The starting design is a 70-residue minibinder set against an EVE domain-containing protein from Actinoplanes. All structures and binding effects here come from computation rather than experiment.

Target: MAHWLFQHNPARGHCGDGDWTIRRYRDRIAAGDEVALWHSGPAGGVVAMGAIVSDPHEIPGGTAVGLRFDRWHGISRAELRFDTRFRDALILRMPAGGNPFPLEPGHWRALAERL

Starting binder: MRKLTLRELFQLILSKGQIKLFFKMSETARKLKKELGFSEEKVASILQENYEKSKYGFNEKILEEIVKRN

Predicted complex (target, then binder):
Amino acid sequence: MAHWLFQHNPARGHCGDGDWTIRRYRDRIAAGDEVALWHSGPAGGVVAMGAIVSDPHEIPGGTAVGLRFDRWHGISRAELRFDTRFRDALILRMPAGGNPFPLEPGHWRALAERL
Amino acid sequence: MRKLTLRELFQLILSKGQIKLFFKMSETARKLKKELGFSEEKVASILQENYEKSKYGFNEKILEEIVKRN
């Protein structure tokens, strides 16, 4: 079971459940993996957690996976950037990298322990 | 407004672009559950009342008064 983070710019409106395009990791991301939703920007952070509910598939916008967010709760970027288990996460180091961002087990534990 | 679930309240706040408030409310929700033992339903009620009485924001004094009643 792998863990992923998907980034969304909240200035473009609210996003949630449904198909999300991916630019990378088509051969690794799968249904049953766990996911966090990240709002970009200095006032952002994790806003939801859930699961990937489909394998990669083609839609008009490209390759996508289905996401379902089971819990909506905030863990701010301001808090996470100082958490020794999370501060080296790719979303903080290379935010321009495009969806999805892989999470290591330690990154995920830092999120999951906060609910 | 009508009684909202915690999920509905958070989604409303996010839909209004109140991002800093969402994170403050989330932090407060965790404290109410873990330190005071409130159910998620009670947490939603407490936070919604704070939101409405704070003119769609958050106020620590108002929160404390609501918590004392519960």

Two binder helices meet the target. From the first, Arg7 and Leu14 rest on target Trp72. From the second, Phe22 and Phe23 cover target Val47 and nearby loops, while Ser26 and Arg30 hydrogen-bond to the backbone of target Gly74. Each candidate is compared with its parent, the best design so far.

## Positions 11 and 26

Carrying Gln11Glu and Ser26Gln, the binder is predicted to bind far more weakly, with no reliable pose. Gln11 only grazes the target, but Ser26 fits against target His73 and Gly74, where a longer side chain may lack room. Either substitution could be responsible.

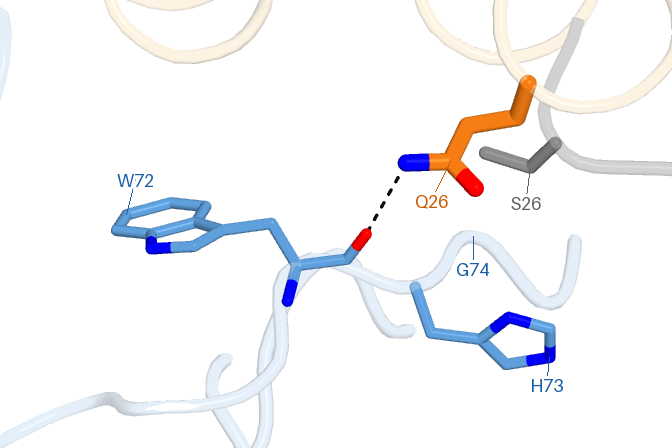
Ser26Gln beside target Trp72, His73 and Gly74, with the old side chain gray, the new one orange and target residues blue. In every panel, a dashed line is a polar contact in that particular model; the text follows the consensus of the predictions, so the two can differ.

## Position 23

Relative to the parent, Phe23Ala seems to strongly disfavor the modelled complex, and no dependable pose emerges. The phenyl ring lies across target Gly44, Gly45, Val47 and Gly74 through Ser76. Glycines leave backbone exposed for a flat ring to cover, which alanine presumably cannot do.

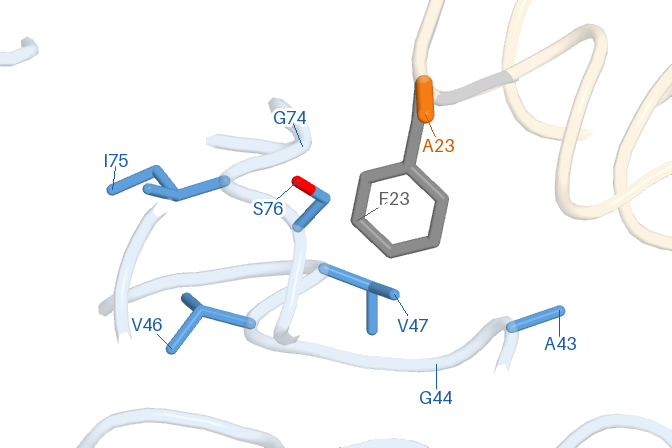
Phe23Ala laid onto the parent's pose, near target Gly44, Val47 and Gly74.

## Positions 19 and 23

With Ile19Met and Phe23Asp, predicted binding gets much worse, and the pose is uncertain. Ile19 makes only glancing contact. Aspartate at 23 is the likelier cause, since it removes the ring and brings charge to a largely nonpolar patch.

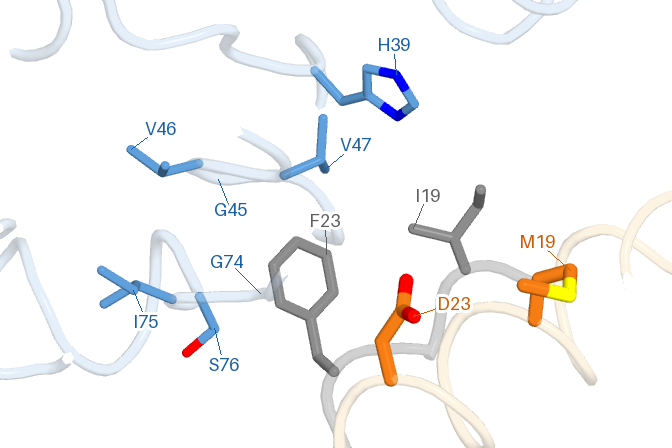
Phe23Asp and Ile19Met laid onto the parent's pose, near target His39, Val47 and Gly74.

## Positions 19 and 25

Were the binder to take on Ile19Gln and Met25Leu, the expected result would be a large loss of binding, without a trustworthy pose. Ile19 merely brushes target Pro10, His39 and Ala43, and Met25 has no steady contact, so the contacts explain little.

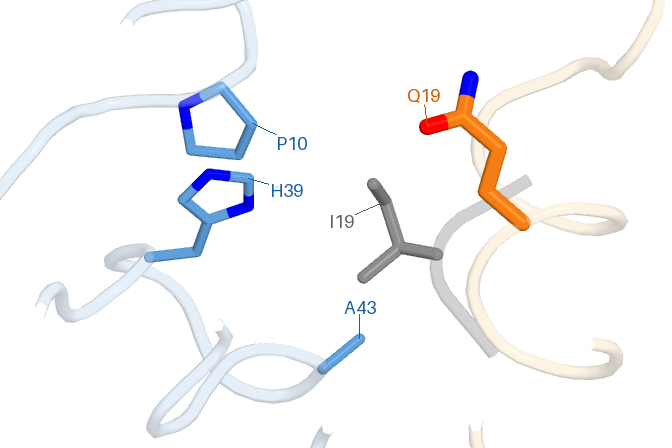
Ile19Gln laid onto the parent's pose, near target Pro10, His39 and Ala43.

## Positions 15 and 25

Carrying Ser15Lys and Met25Leu, the binder improves in predicted binding, and this candidate becomes the parent. Lysine reaches target His14, where serine had no lasting contact, and binder Arg30 now touches target His73. Leu25 stays off the target, though an indirect contribution is possible. Its acceptance here points to Gln19 as the previous candidate's problem.

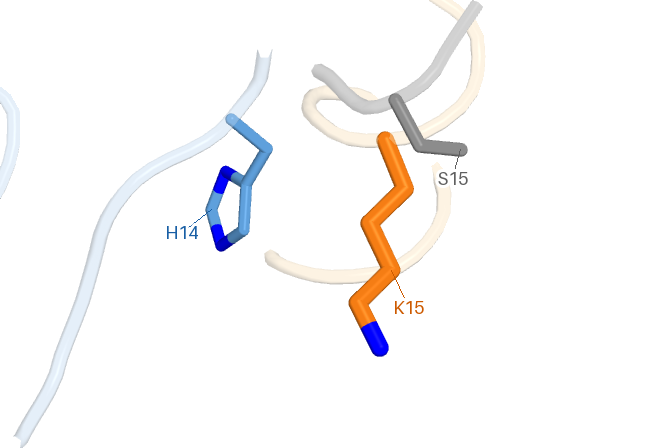
Ser15Lys beside target His14.

## Positions 10 and 22

Relative to the parent, Phe10Tyr with Phe22Tyr is computed to strongly disfavor binding, leaving no convincing pose. Phe10 sits on target Trp72 and His73, and Phe22 on Val47, His73 and Gly74. Each ring gains a hydroxyl, which may be hard to accommodate in close packing.

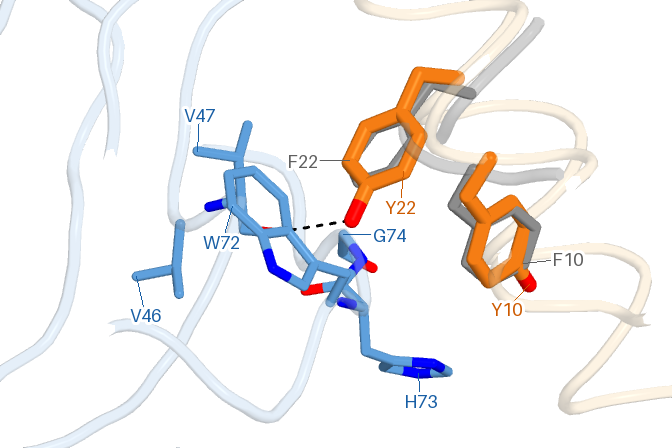
Phe22Tyr and Phe10Tyr near target Val47, Trp72, His73 and Gly74.

## Position 7

When it comes to Arg7His, predicted binding gets much better, and the substitution is carried forward. Histidine gives up arginine's hydrogen bond to the backbone of target Phe69 but stays on Trp72. Binder Leu14 gains contacts with target His39 and Val47, suggesting that the compact ring lets the first helix settle more closely.

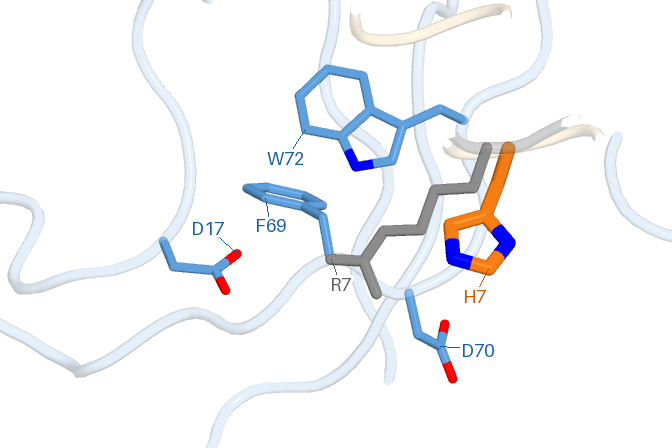
Arg7His near target Phe69, Asp70 and Trp72.

## Positions 4 and 7

Adopting Leu4Met and His7Arg would bring a large predicted loss of binding. Position 4, in a binder loop, has no steady target contact either way. Arginine hydrogen-bonds to the backbone of target Phe69 and Asp70, but binder Leu14 loses His39 and Val47. This mirrors the last result and suggests that the packing is worth more than those bonds.

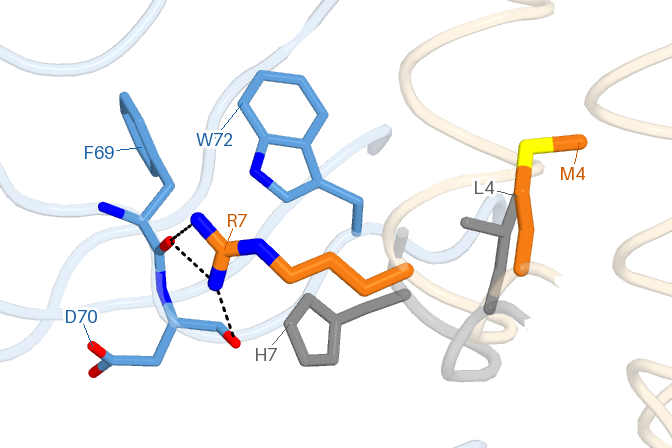
His7Arg and Leu4Met, with target Phe69, Asp70 and Trp72.

## Positions 11 and 29

Carrying Gln11Lys and Ala29Gly, the binder is impaired in modelled binding. Lysine rests on target Trp72 as glutamine does, while glycine loses alanine's faint touch on His73. Glycine may also loosen the second helix, but the two effects cannot be separated.

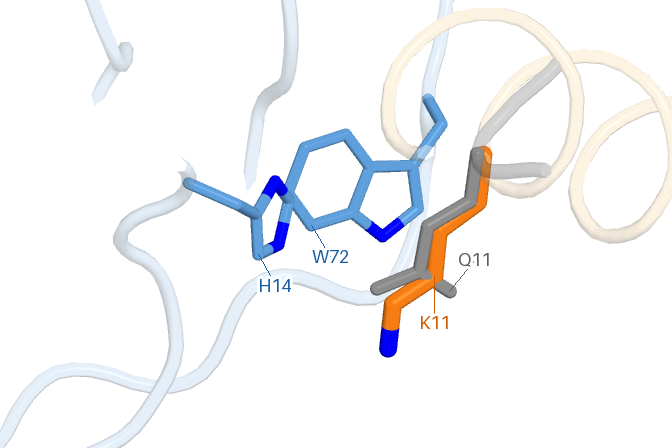
Gln11Lys beside target His14 and Trp72.

## Position 14

Relative to the parent, Leu14Arg is predicted to strongly disfavor the complex. Leucine spans target His39, Val47 and Trp72, whereas arginine keeps only Trp72. Binder Phe22 picks up Trp72, but Lys15 loses target His14. A charged tip appears ill suited to this hydrophobic spot.

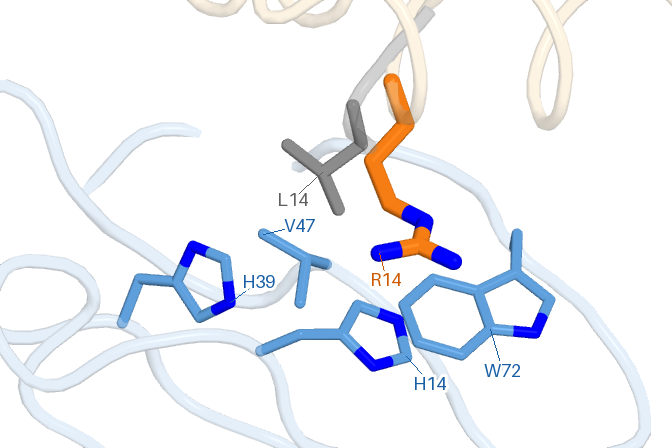
Leu14Arg among target His14, His39, Val47 and Trp72.

## Positions 11 and 26, again

With Gln11Ile and Ser26Leu, computed binding gets far worse, and no reliable pose remains. Gln11's contact with target Trp72 is at stake, as is Ser26's bond to Gly74, which leucine's side chain cannot make. Both larger residues tried at 26 accompany a lost pose, hinting at tight space, though position 11 changes each time too.

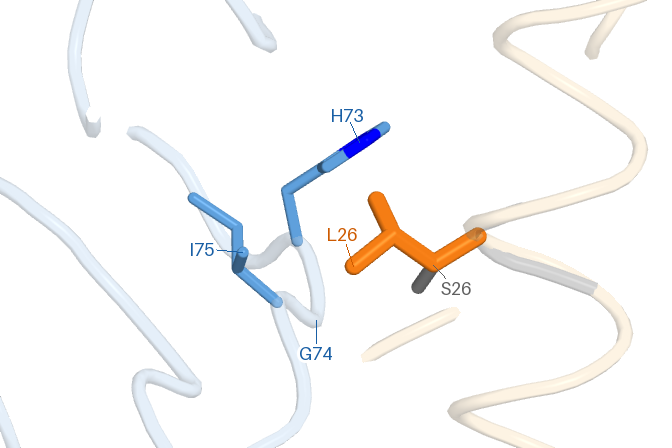
Ser26Leu laid onto the parent's pose, near target His73, Gly74 and Ile75.

## Positions 7 and 11

Were the binder to take on His7Ile and Gln11Tyr, predicted binding would decline. Both positions keep target Trp72, while isoleucine adds Arg71 and tyrosine adds His14. The extra contact brings no benefit, and the contacts alone do not show why.

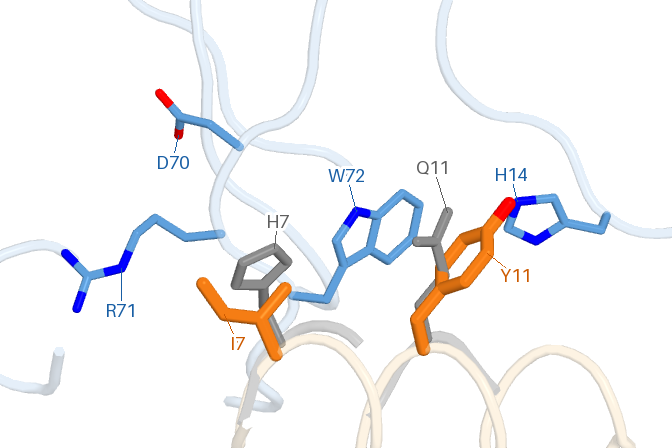
His7Ile and Gln11Tyr near target His14, Arg71 and Trp72.

## Position 22

Carrying Phe22Glu, the binder is expected to bind much more weakly. Glutamate hydrogen-bonds to the backbone of target Gly74 but gives up the ring's packing on Val47, His73 and Gly74. Binder Ile19 gains target Pro10, while Leu14 loses His39. One polar bond probably cannot repay the lost hydrophobic cover.

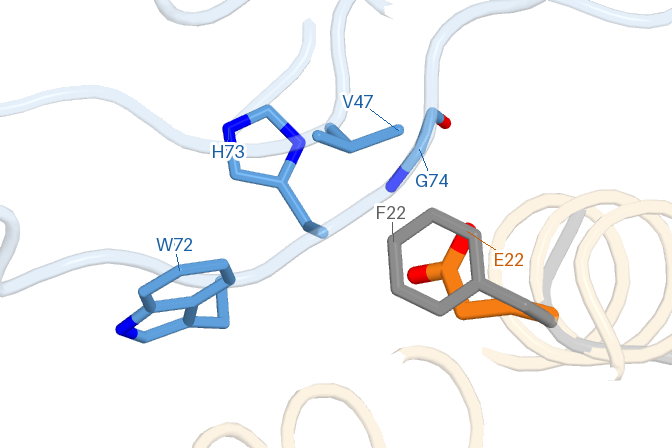
Phe22Glu near target Val47, His73 and Gly74.

## Positions 14 and 22

Relative to the parent, Leu14Tyr with Phe22Leu seems to favor the modelled complex, and both are kept. Tyrosine retains target His39, Val47 and Trp72 and adds a hydrogen bond to His39. The smaller Leu22 holds Val47 and Gly74 but releases His73, perhaps making room for the tyrosine, although neither substitution is tested alone. Binder Ile19 gains target His39, Lys15 loses His14, and Arg30 comes near the like-charged target Arg114.

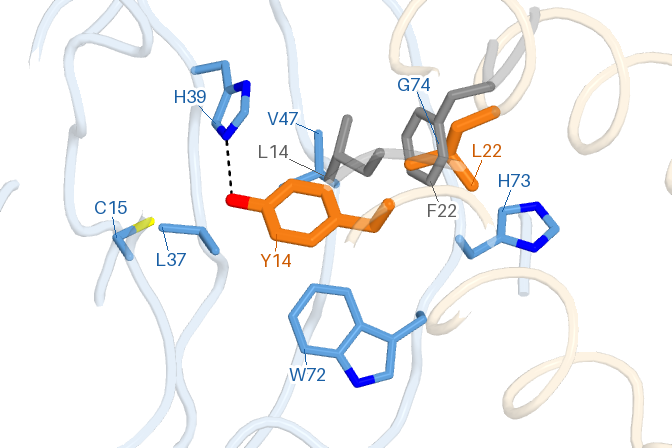
Leu14Tyr and Phe22Leu near target His39, Val47, Trp72 and Gly74.

## Position 10

As for Phe10Leu, predicted binding stays about where it was, and the parent is retained. Leucine touches target Trp72 and His73 just as phenylalanine does, so an aromatic ring seems optional here.

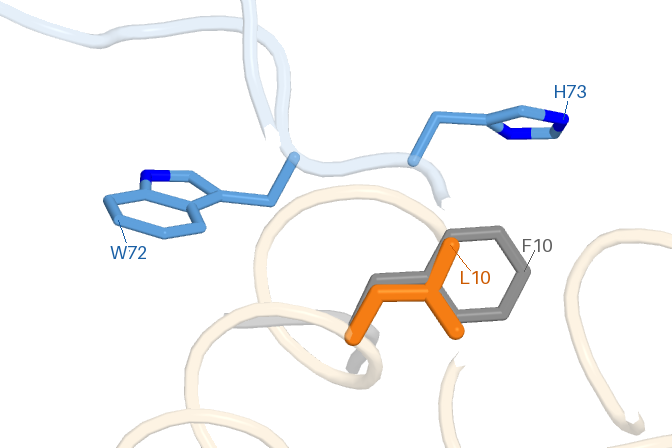
Phe10Leu beside target Trp72 and His73.

## Position 19

Taking on Ile19Val would bring essentially no change in predicted binding, so Ile19 stays. Both branched, nonpolar side chains rest on target His39, and isoleucine's extra carbon appears to add little.

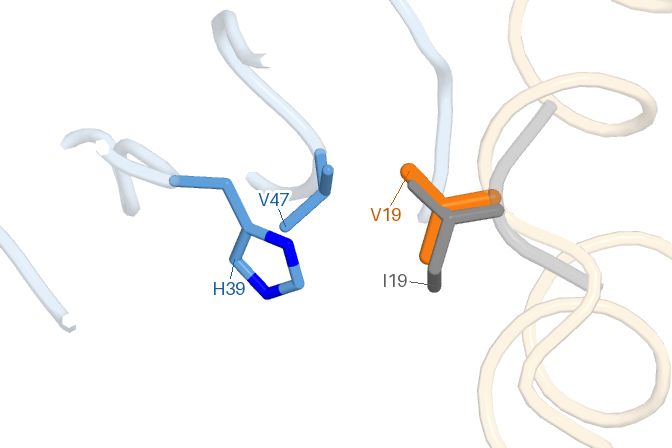
Ile19Val near target His39 and Val47.

## Position 22, again

Carrying Leu22Tyr, the binder is weaker in predicted binding. Tyrosine keeps target Val47 and Gly74, adds His73 and hydrogen-bonds to the backbone of Val47 and His73. However, binder His7 loses contact with target Arg71, so the bulkier residue may shift the fit at a cost elsewhere.

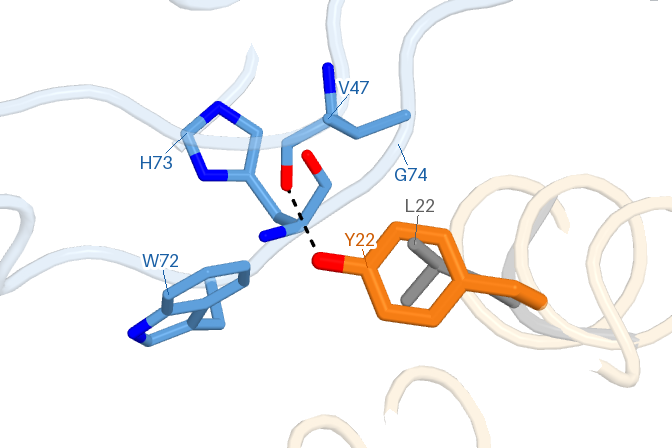
Leu22Tyr near target Val47, His73 and Gly74.

## What the target wants

The best design carries Arg7His, Leu14Tyr, Ser15Lys, Phe22Leu and Met25Leu. It is predicted to bind far better than the starting design, with a confidently modelled interface.

Final binder: MRKLTLHELFQLIYKKGQIKLLFKLSETARKLKKELGFSEEKVASILQENYEKSKYGFNEKILEEIVKRN

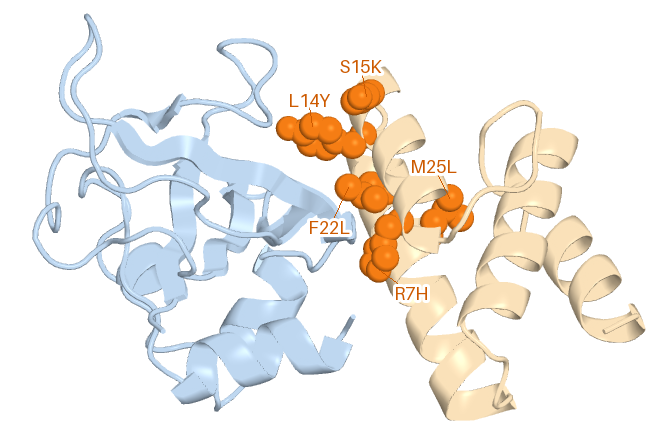
The final complex, with the target pale blue, the binder pale orange and side chains that differ from the start as orange spheres.

On the binder's first helix, the predictions favor close packing around target Trp72: histidine at 7, which also hydrogen-bonds to the Trp72 backbone in the final model, phenylalanine or leucine at 10, and glutamine at 11. Tyrosine at 14, paired with leucine at 22, covers target Val47 and bonds to His39.

On the second helix, they favor isoleucine or valine at 19, phenylalanine at 23 over the glycine-rich patch, and probably a small serine at 26 bonding to target Gly74. Binder Arg30, never varied, ends up bonding to target His73 and Gly74 and forming a salt bridge with Glu79.

The predictions argue against arginine at 7, charge at 14, 22 or 23, loss of the ring at 23, and tyrosine at 22. Against this target, an added hydrogen bond looks like a poor trade whenever it costs packing.